Mutations in a minibinder against Arabidopsis SKP1-like protein 7

The binder covered the C-terminal region of SKP1-like protein 7, a surface of helices followed by a loop-like tail, both bearing aromatic side chains. The 64-residue minibinder met it with β-strands, loops and a helix. All structures and binding changes were computational predictions, and none was measured experimentally.

Target sequence: MSTKKIMLKSSDGKMFEIEEETARQCQTIAHMIEAECTDNVIPVSNVTSEILEMVIEYCNKHHVDAANPCSDEDLKKWDKEFMEKDQYTIFHLMNAAYDLHIKSLLALAYQTVADMVNDNKWAFE

Starting binder: SPRYRTVVFPEPVVIGGKDYVSLNLPSFDENKNLVARGSVIVDASLSEDEKLAAAKRKARELLQ

A model of the two together, with the target as the first chain:
């Protein structure tokens, strides 16, 4: 029953209200929640509102909820469709996942990048 | 010797009403760890070869 909410503030100043449990998927945010005890506003530096919205969407979908369970096949299809974004958006999602310590999103973004560069000359050693 | 692989993520940027591209340059080691990040901003009208050359120069600086 308890659905505690927190506020995230993007680097460009926009506010997003999310469930605390969803936010705890991010190790960085979980640590900030435990350190913050006055206003529950968590600044997410270096992540614009556009990218943060996508991160929240990912985290909401991947949150295990007994009321709305998702099969592995459904989630894999969703992830594939979620990654249908331009290259710069994928890069910024990768950076956000790295900075926020969202291992599953980072792995998804890295694999998407790897698939893109196998077909192009946009990678070098 | 470790091998690094750099991926170029071109991102359109408008500065002062003019079109540029930020060439975003994550570099990864053989274990897929991110070992360098950075970017170089270039004129959007540069050829792909010129953009790639600029990216390579910047990536070498970032990996020093």
């Amino acid at each position: 029953m308890s659905t505690k909410k927190i506020m995230l503030k993007s680097s460009d100043g926009k506010m997003f209200e999310i469930e605390e449990e969803t936010a705890r998927q991010c190790q960085t945010i979980a640590h900030m929640i435990e350190a913050e005890c006055t206003d529950n506003v968590i600044p997410v530096s270096n992540v614009t509102s556009e990218i943060l919205e996508m991160v929240i969407e990912y985290c909401n979908k991947h949150h295990v909820d007994a009321a709305n369970p998702c099969s592995d096949e459904d989630l894999k299809k969703w992830d594939k469709e979620f990654m249908e974004k331009d290259q710069y958006t994928i890069f910024h999602l990768m950076n956000a996942a790295y900075d926020l310590h969202i291992k599953s999103l980072l792995a998804l973004a890295y694999q998407t990048v790897a698939d893109m560069v196998n077909d192009n000359k946009w990678a070098f050693e | 010797s470790p091998r690094y692989r750099t991926v170029v993520f071109p991102e359109p940027v408008v500065i002062g009403g003019k079109d540029y591209v930020s060439l975003n340059l994550p570099s990864f080691d053989e274990n897929k760890n991110l070992v360098a990040r950075g970017s170089v901003i270039v004129d959007a009208s540069l050829s792909e070869d010129e953009k790639l050359a600029a990216a390579k120069r910047k990536a070498r600086e970032l990996l020093q």

Every mutation was in the binder, and each mutant was compared with the incumbent, the best design up to that point.

Mutant 1. P10L with K32L was predicted to be neutral. In the first strand, L10 gained packing against target W122 and a backbone hydrogen bond to target Y88, while loop residue 32 lost most of its contact with target Y110. These changes may have offset each other, and the starting design remained the incumbent.

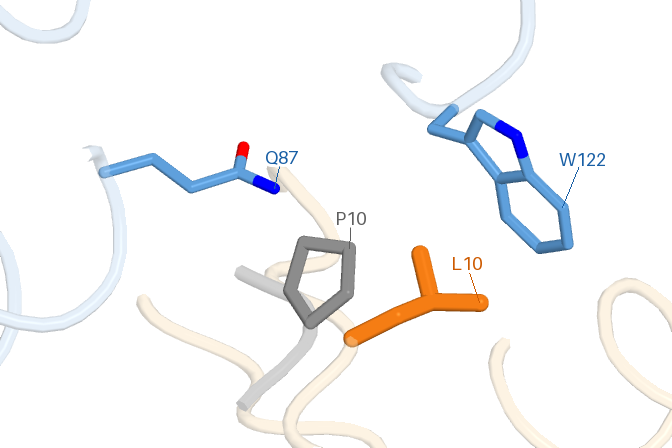
P10L near target Q87 and W122, with the old side chain gray, the new one orange and target residues blue. These views use one predicted model apiece and draw its polar contacts as dashes; the text follows the consensus of the predictions, so the two can differ.

Mutant 2. E11I with L34F gave stronger predicted binding and became the incumbent. In the first strand, I11 gave up the glutamate's hydrogen bond to target H92 and packed against target Y88 and F91, rings that plausibly suit a nonpolar neighbor. Loop residue 34 went from grazing target Y98 to packing against target Y110. Binder K32 also gained a salt bridge to target D115, while binder R37 lost one to target D99. Neither mutation could be credited alone.

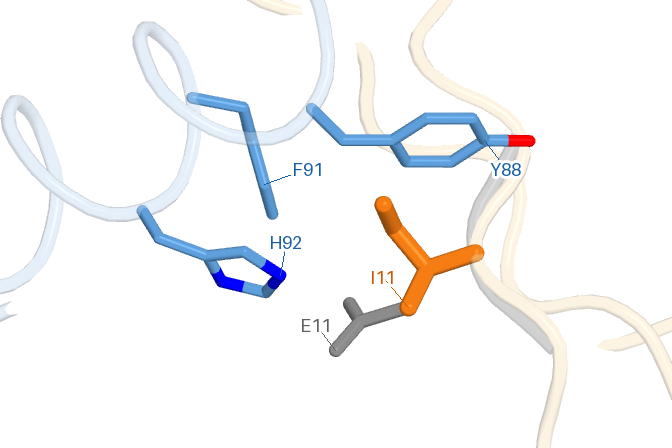
E11I with target Y88, F91 and H92, the old binder superposed on the new pose.

Mutant 3. E48A with A59L was predicted to be strongly deleterious and was discarded. No reliable complex emerged, so only the former contacts could guide interpretation. In the binder helix, E48 had formed a salt bridge with target K121 and touched target W122, and A59 had rested against target F124. Lost charge pairing or crowding by leucine could have been responsible.

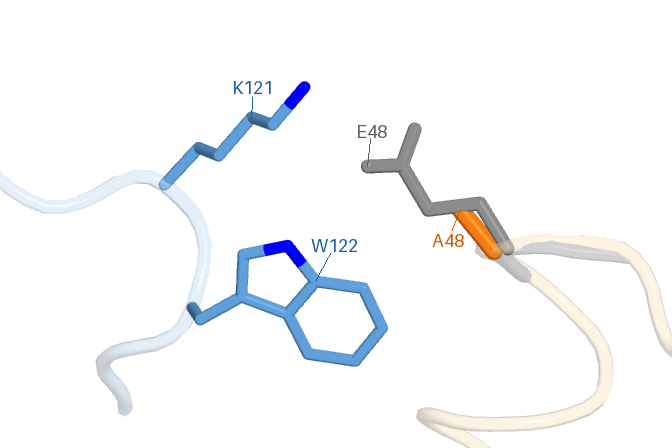
E48A overlaid on the earlier pose, with target K121 and W122.

Mutant 4. F9L with A59L was expected to be a much weaker binder and could not be placed with confidence. Strand residue F9 had reached target Q87, F91, V113 and M116, a largely nonpolar pocket that leucine might underfill. A59L recurred here, however, and could have explained both this result and the previous one.

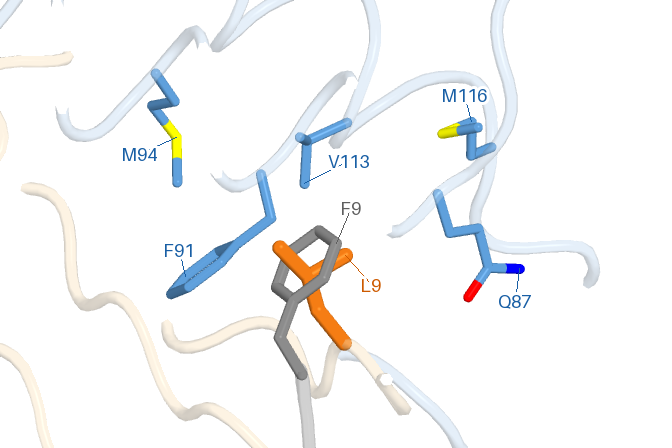
F9L among target Q87, F91, M94, V113 and M116.

Mutant 5. With N24Y and F28D, predicted binding fell sharply and the binding mode became uncertain. In the second strand, N24 had lain against target F91, and F28 against target Y110, V113 and A114. Aspartate probably suited that hydrophobic patch poorly, although the bulkier tyrosine may also have interfered.

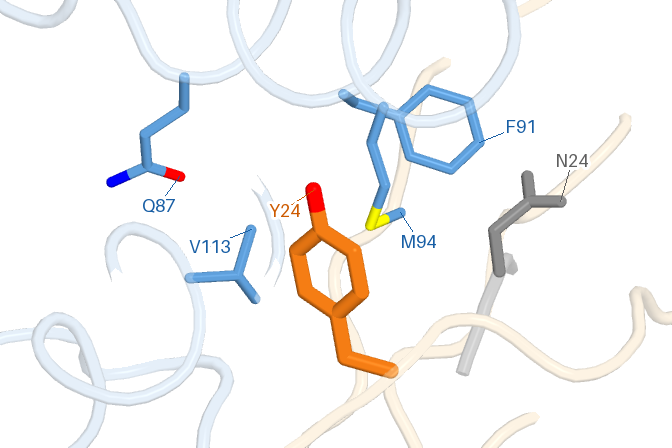
N24Y overlaid on the earlier pose, with target Q87, F91, M94 and V113.

Mutant 6. R3Y with V8N was predicted to be highly deleterious, yielding no dependable complex. Loop residue R3 had formed a salt bridge with target E125. V8 had paired its backbone with target W122 and packed against target W122 and F124. Asparagine, polar and less inclined to form strands, may have unsettled this pairing.

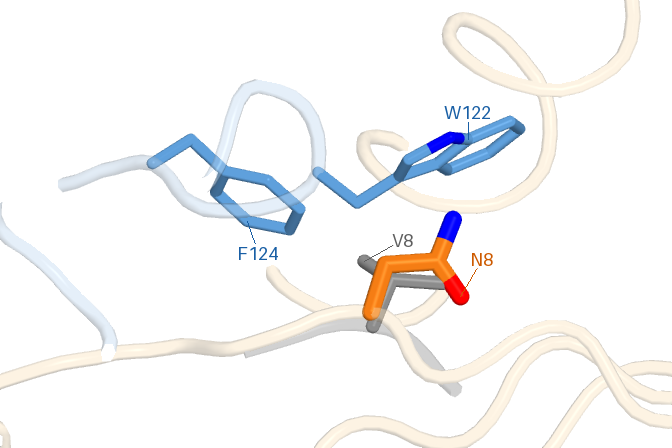
V8N overlaid on the earlier pose, with target W122 and F124.

Mutant 7. L23S with K56R gave far weaker predicted binding and no trustworthy model. Strand residue L23 had only brushed target W122, and helix residue K56 had packed against target F124. These contacts did not readily explain so large a change, though serine may have weakened the binder's own core.

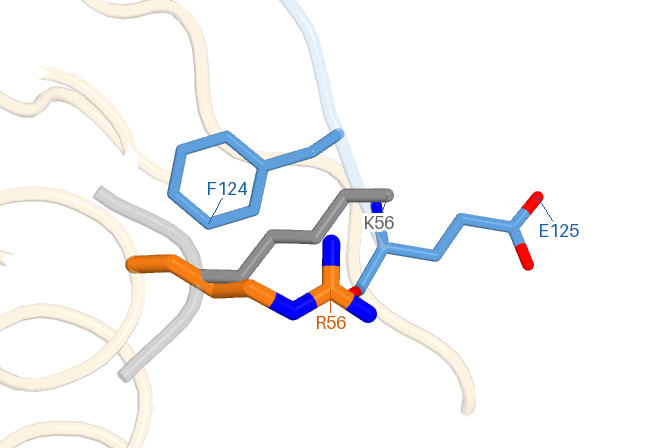
K56R beside target F124 and E125.

Mutant 8. R3M with F34L was expected to be a weaker binder and was not kept. Methionine could not maintain the salt bridge to target E125. L34 packed against target Y98 instead of Y110, and binder F28 lost contact with target A114. The restored salt bridge between binder R37 and target D99 apparently did not compensate.

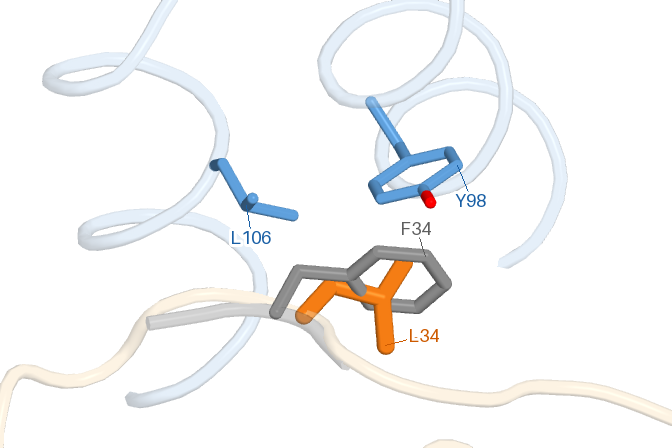
F34L with target Y98 and L106, the old binder superposed on the new pose.

Mutant 9. For F9N with F34I, predicted binding was much weaker, and the complex was poorly defined. Both phenylalanines had made nonpolar contacts, F9 in the pocket around target F91 and V113, and F34 with target Y110. A small polar side chain in that pocket was a plausible cause, but was not tested alone.

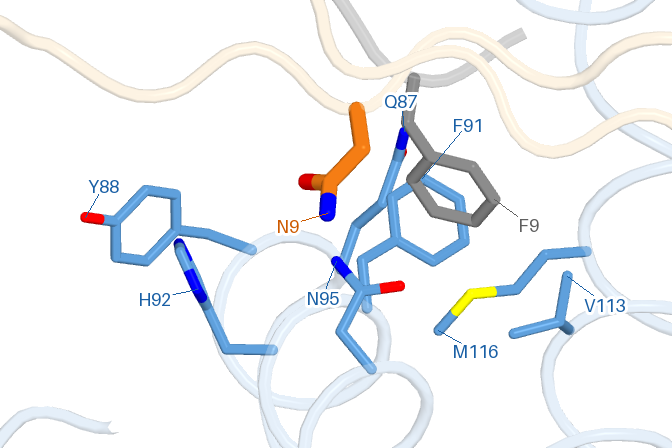
F9N among target residues including Q87, F91, V113 and M116.

Mutant 10. F9Y with I11D was predicted to be strongly deleterious, leaving the binder's placement unresolved. Tyrosine added a hydroxyl to the residue that had filled the pocket, and aspartate put a charge where I11 had met target Y88 and F91. Either could have been costly to shield from water.

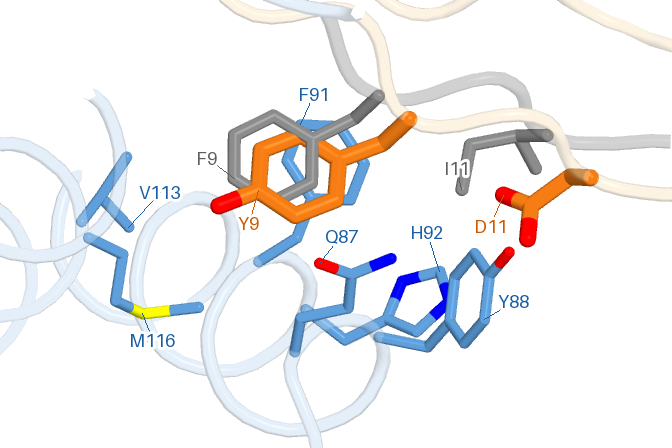
F9Y and I11D with target Q87, Y88, F91, H92, V113 and M116.

Mutant 11. V8A with F34A was predicted to be beneficial and became the incumbent. A8 kept the backbone hydrogen bond and packing with target W122 but no longer reached target F124, while A34 still touched target Y110. Binder V7, P26 and F28 gained contacts with target A123, Y110 and V117, respectively. The smaller side chains may have let the sheet settle differently.

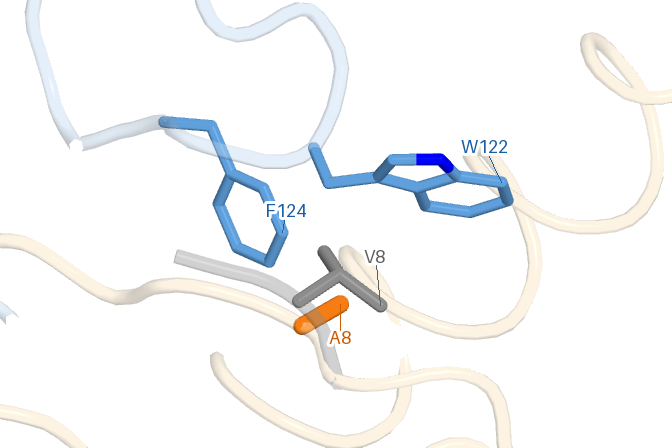
V8A beside target W122 and F124.

Mutant 12. A8M with L23F was expected to be a far weaker binder, and no convincing complex was obtained. Both strand positions had packed against target W122 in the incumbent. Enlarging them together may have left too little room for the tryptophan.

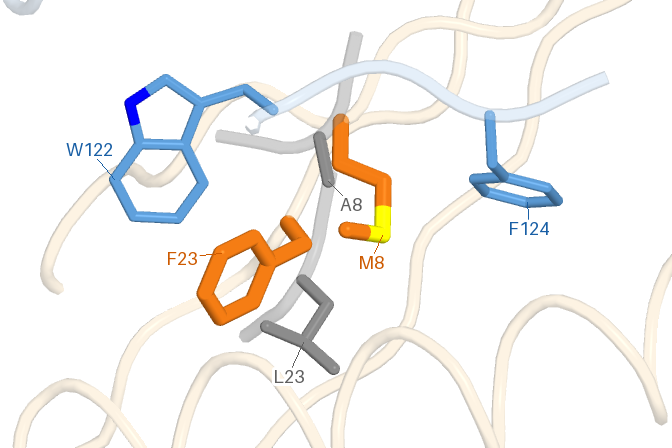
A8M and L23F with target W122 and F124.

Mutant 13. R3L with A8H greatly weakened predicted binding and left the orientation in doubt. Leucine removed the charge that had paired with target E125. Histidine placed a bulky, polar ring where A8 had lain against target W122, possibly disturbing the backbone pairing.

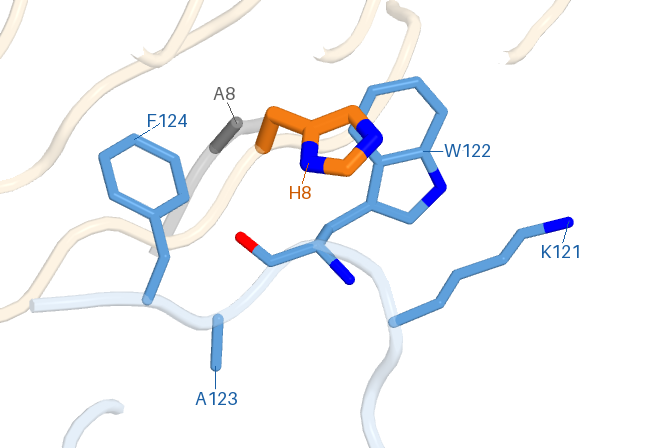
A8H overlaid on the earlier pose, with target K121, W122, A123 and F124.

Mutant 14. Y4R with L52Q was predicted to be severely deleterious and produced no credible arrangement. Loop residue Y4 had made only marginal contact with target F124 and E125, whereas helix residue L52 had packed against both target W122 and F124. Polar glutamine may have been a poor partner for those rings.

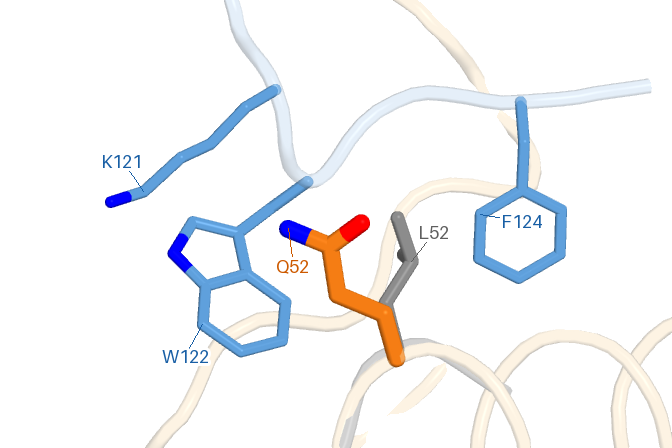
L52Q overlaid on the earlier pose, with target K121, W122 and F124.

Mutant 15. With P10R and L52W, predicted binding was far weaker and the interface could not be modelled reliably. P10 had packed against target W122 and made a backbone hydrogen bond to target Y88. Arginine brought length and charge to this site, and tryptophan may have been too large for the space L52 had occupied beside target W122 and F124.

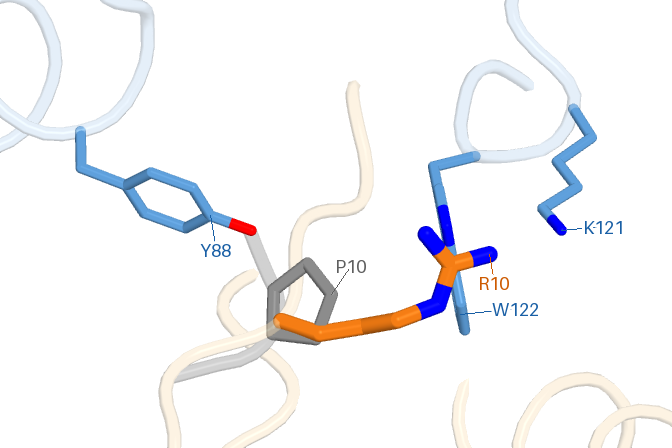
P10R overlaid on the earlier pose, with target Y88, K121 and W122.

Mutant 16. K32L with A55S was expected to be a much weaker binder and was rejected. Residue 32 traded its salt bridge to target D115 and contacts with target Q111 and A114 for packing against target A107 and Y110. In the helix, S55 still touched target F124 but was more polar, and binder R5 lost a salt bridge to target E125. K32L had been part of neutral mutant 1, when there was no D115 bridge to lose, so either that loss or the serine could have mattered here.

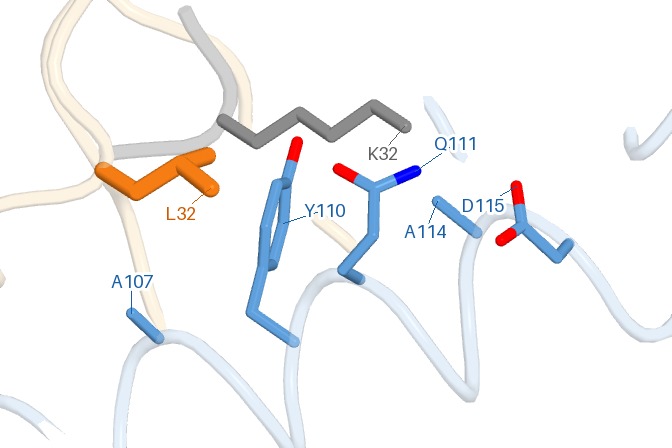
K32L with target A107, Y110, Q111, A114 and D115.

Mutant 17. L52Y with A59I was predicted to be strongly deleterious, with no well-supported binding mode. Both helix positions had contacted target F124, and L52 had also met target W122. The larger side chains may have crowded the target's tail, and β-branched isoleucine is also less favorable in a helix.

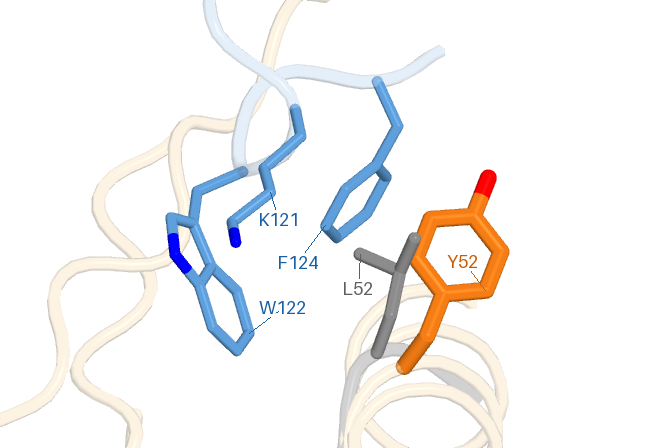
L52Y overlaid on the earlier pose, with target K121, W122 and F124.

Mutant 18. P26F with A34F gave much stronger predicted binding and became the incumbent. In the second strand, F26 kept the proline's contacts with target M94 and Y110 and added target F91, while F34, like the alanine, packed against target Y110. Fuller coverage of this hydrophobic face probably outweighed the loss of the salt bridge between binder R5 and target E125 and of packing against target A123 and V117. The two mutations were not tested separately.

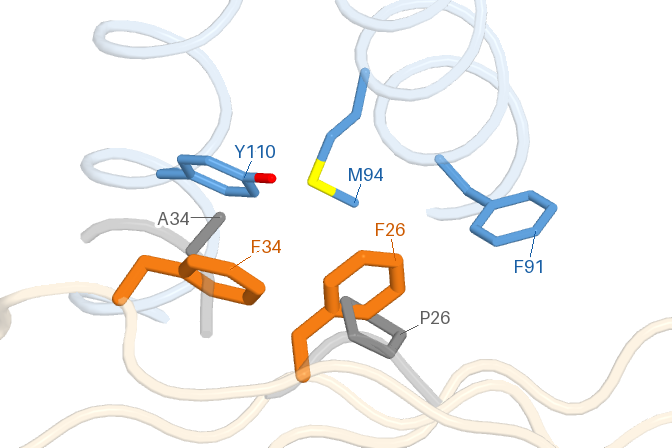
P26F and A34F with target F91, M94 and Y110.

Mutant 18 was the best design overall. It differed from the start by V8A, E11I, P26F and L34F, had a confidently modelled interface, and was predicted to bind far more strongly.

Final binder: SPRYRTVAFPIPVVIGGKDYVSLNLFSFDENKNFVARGSVIVDASLSEDEKLAAAKRKARELLQ

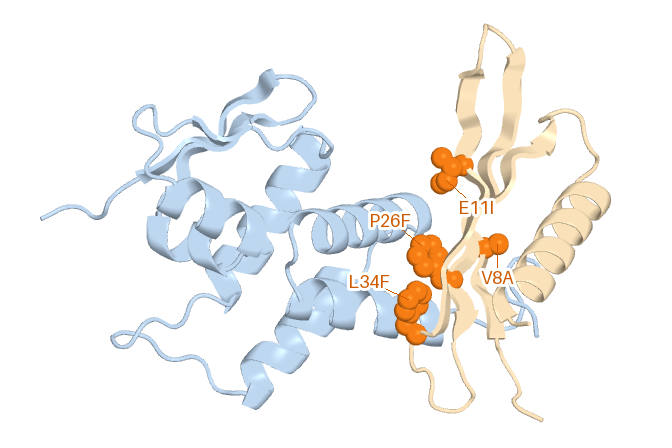
The final complex, with the target pale blue, the binder pale orange and side chains that differ from the start shown as orange spheres.

Because mutations came in pairs, preferences at single positions remained inferences. On the target's helices, the predictions favored broad nonpolar coverage of Y88, F91, M94, Y110 and V113, supplied by binder I11 and phenylalanines at 9, 26 and 28. Binder position 34 contacted target Y110 in every improved design, as either phenylalanine or alanine.

Along the target's tail, the predictions favored backbone pairing of binder residues 6 and 8 with target F124 and W122, a small side chain at 8, and a close fit from binder L23, L52, A55 and A59. Salt bridges from binder K32 and E48 to target D115 and K121 flanked these contacts. The predictions argued against polar or charged replacements at binder positions 9, 11, 28 and 52, and against added bulk at 8, 52 and 59, beside the tail's two aromatic rings.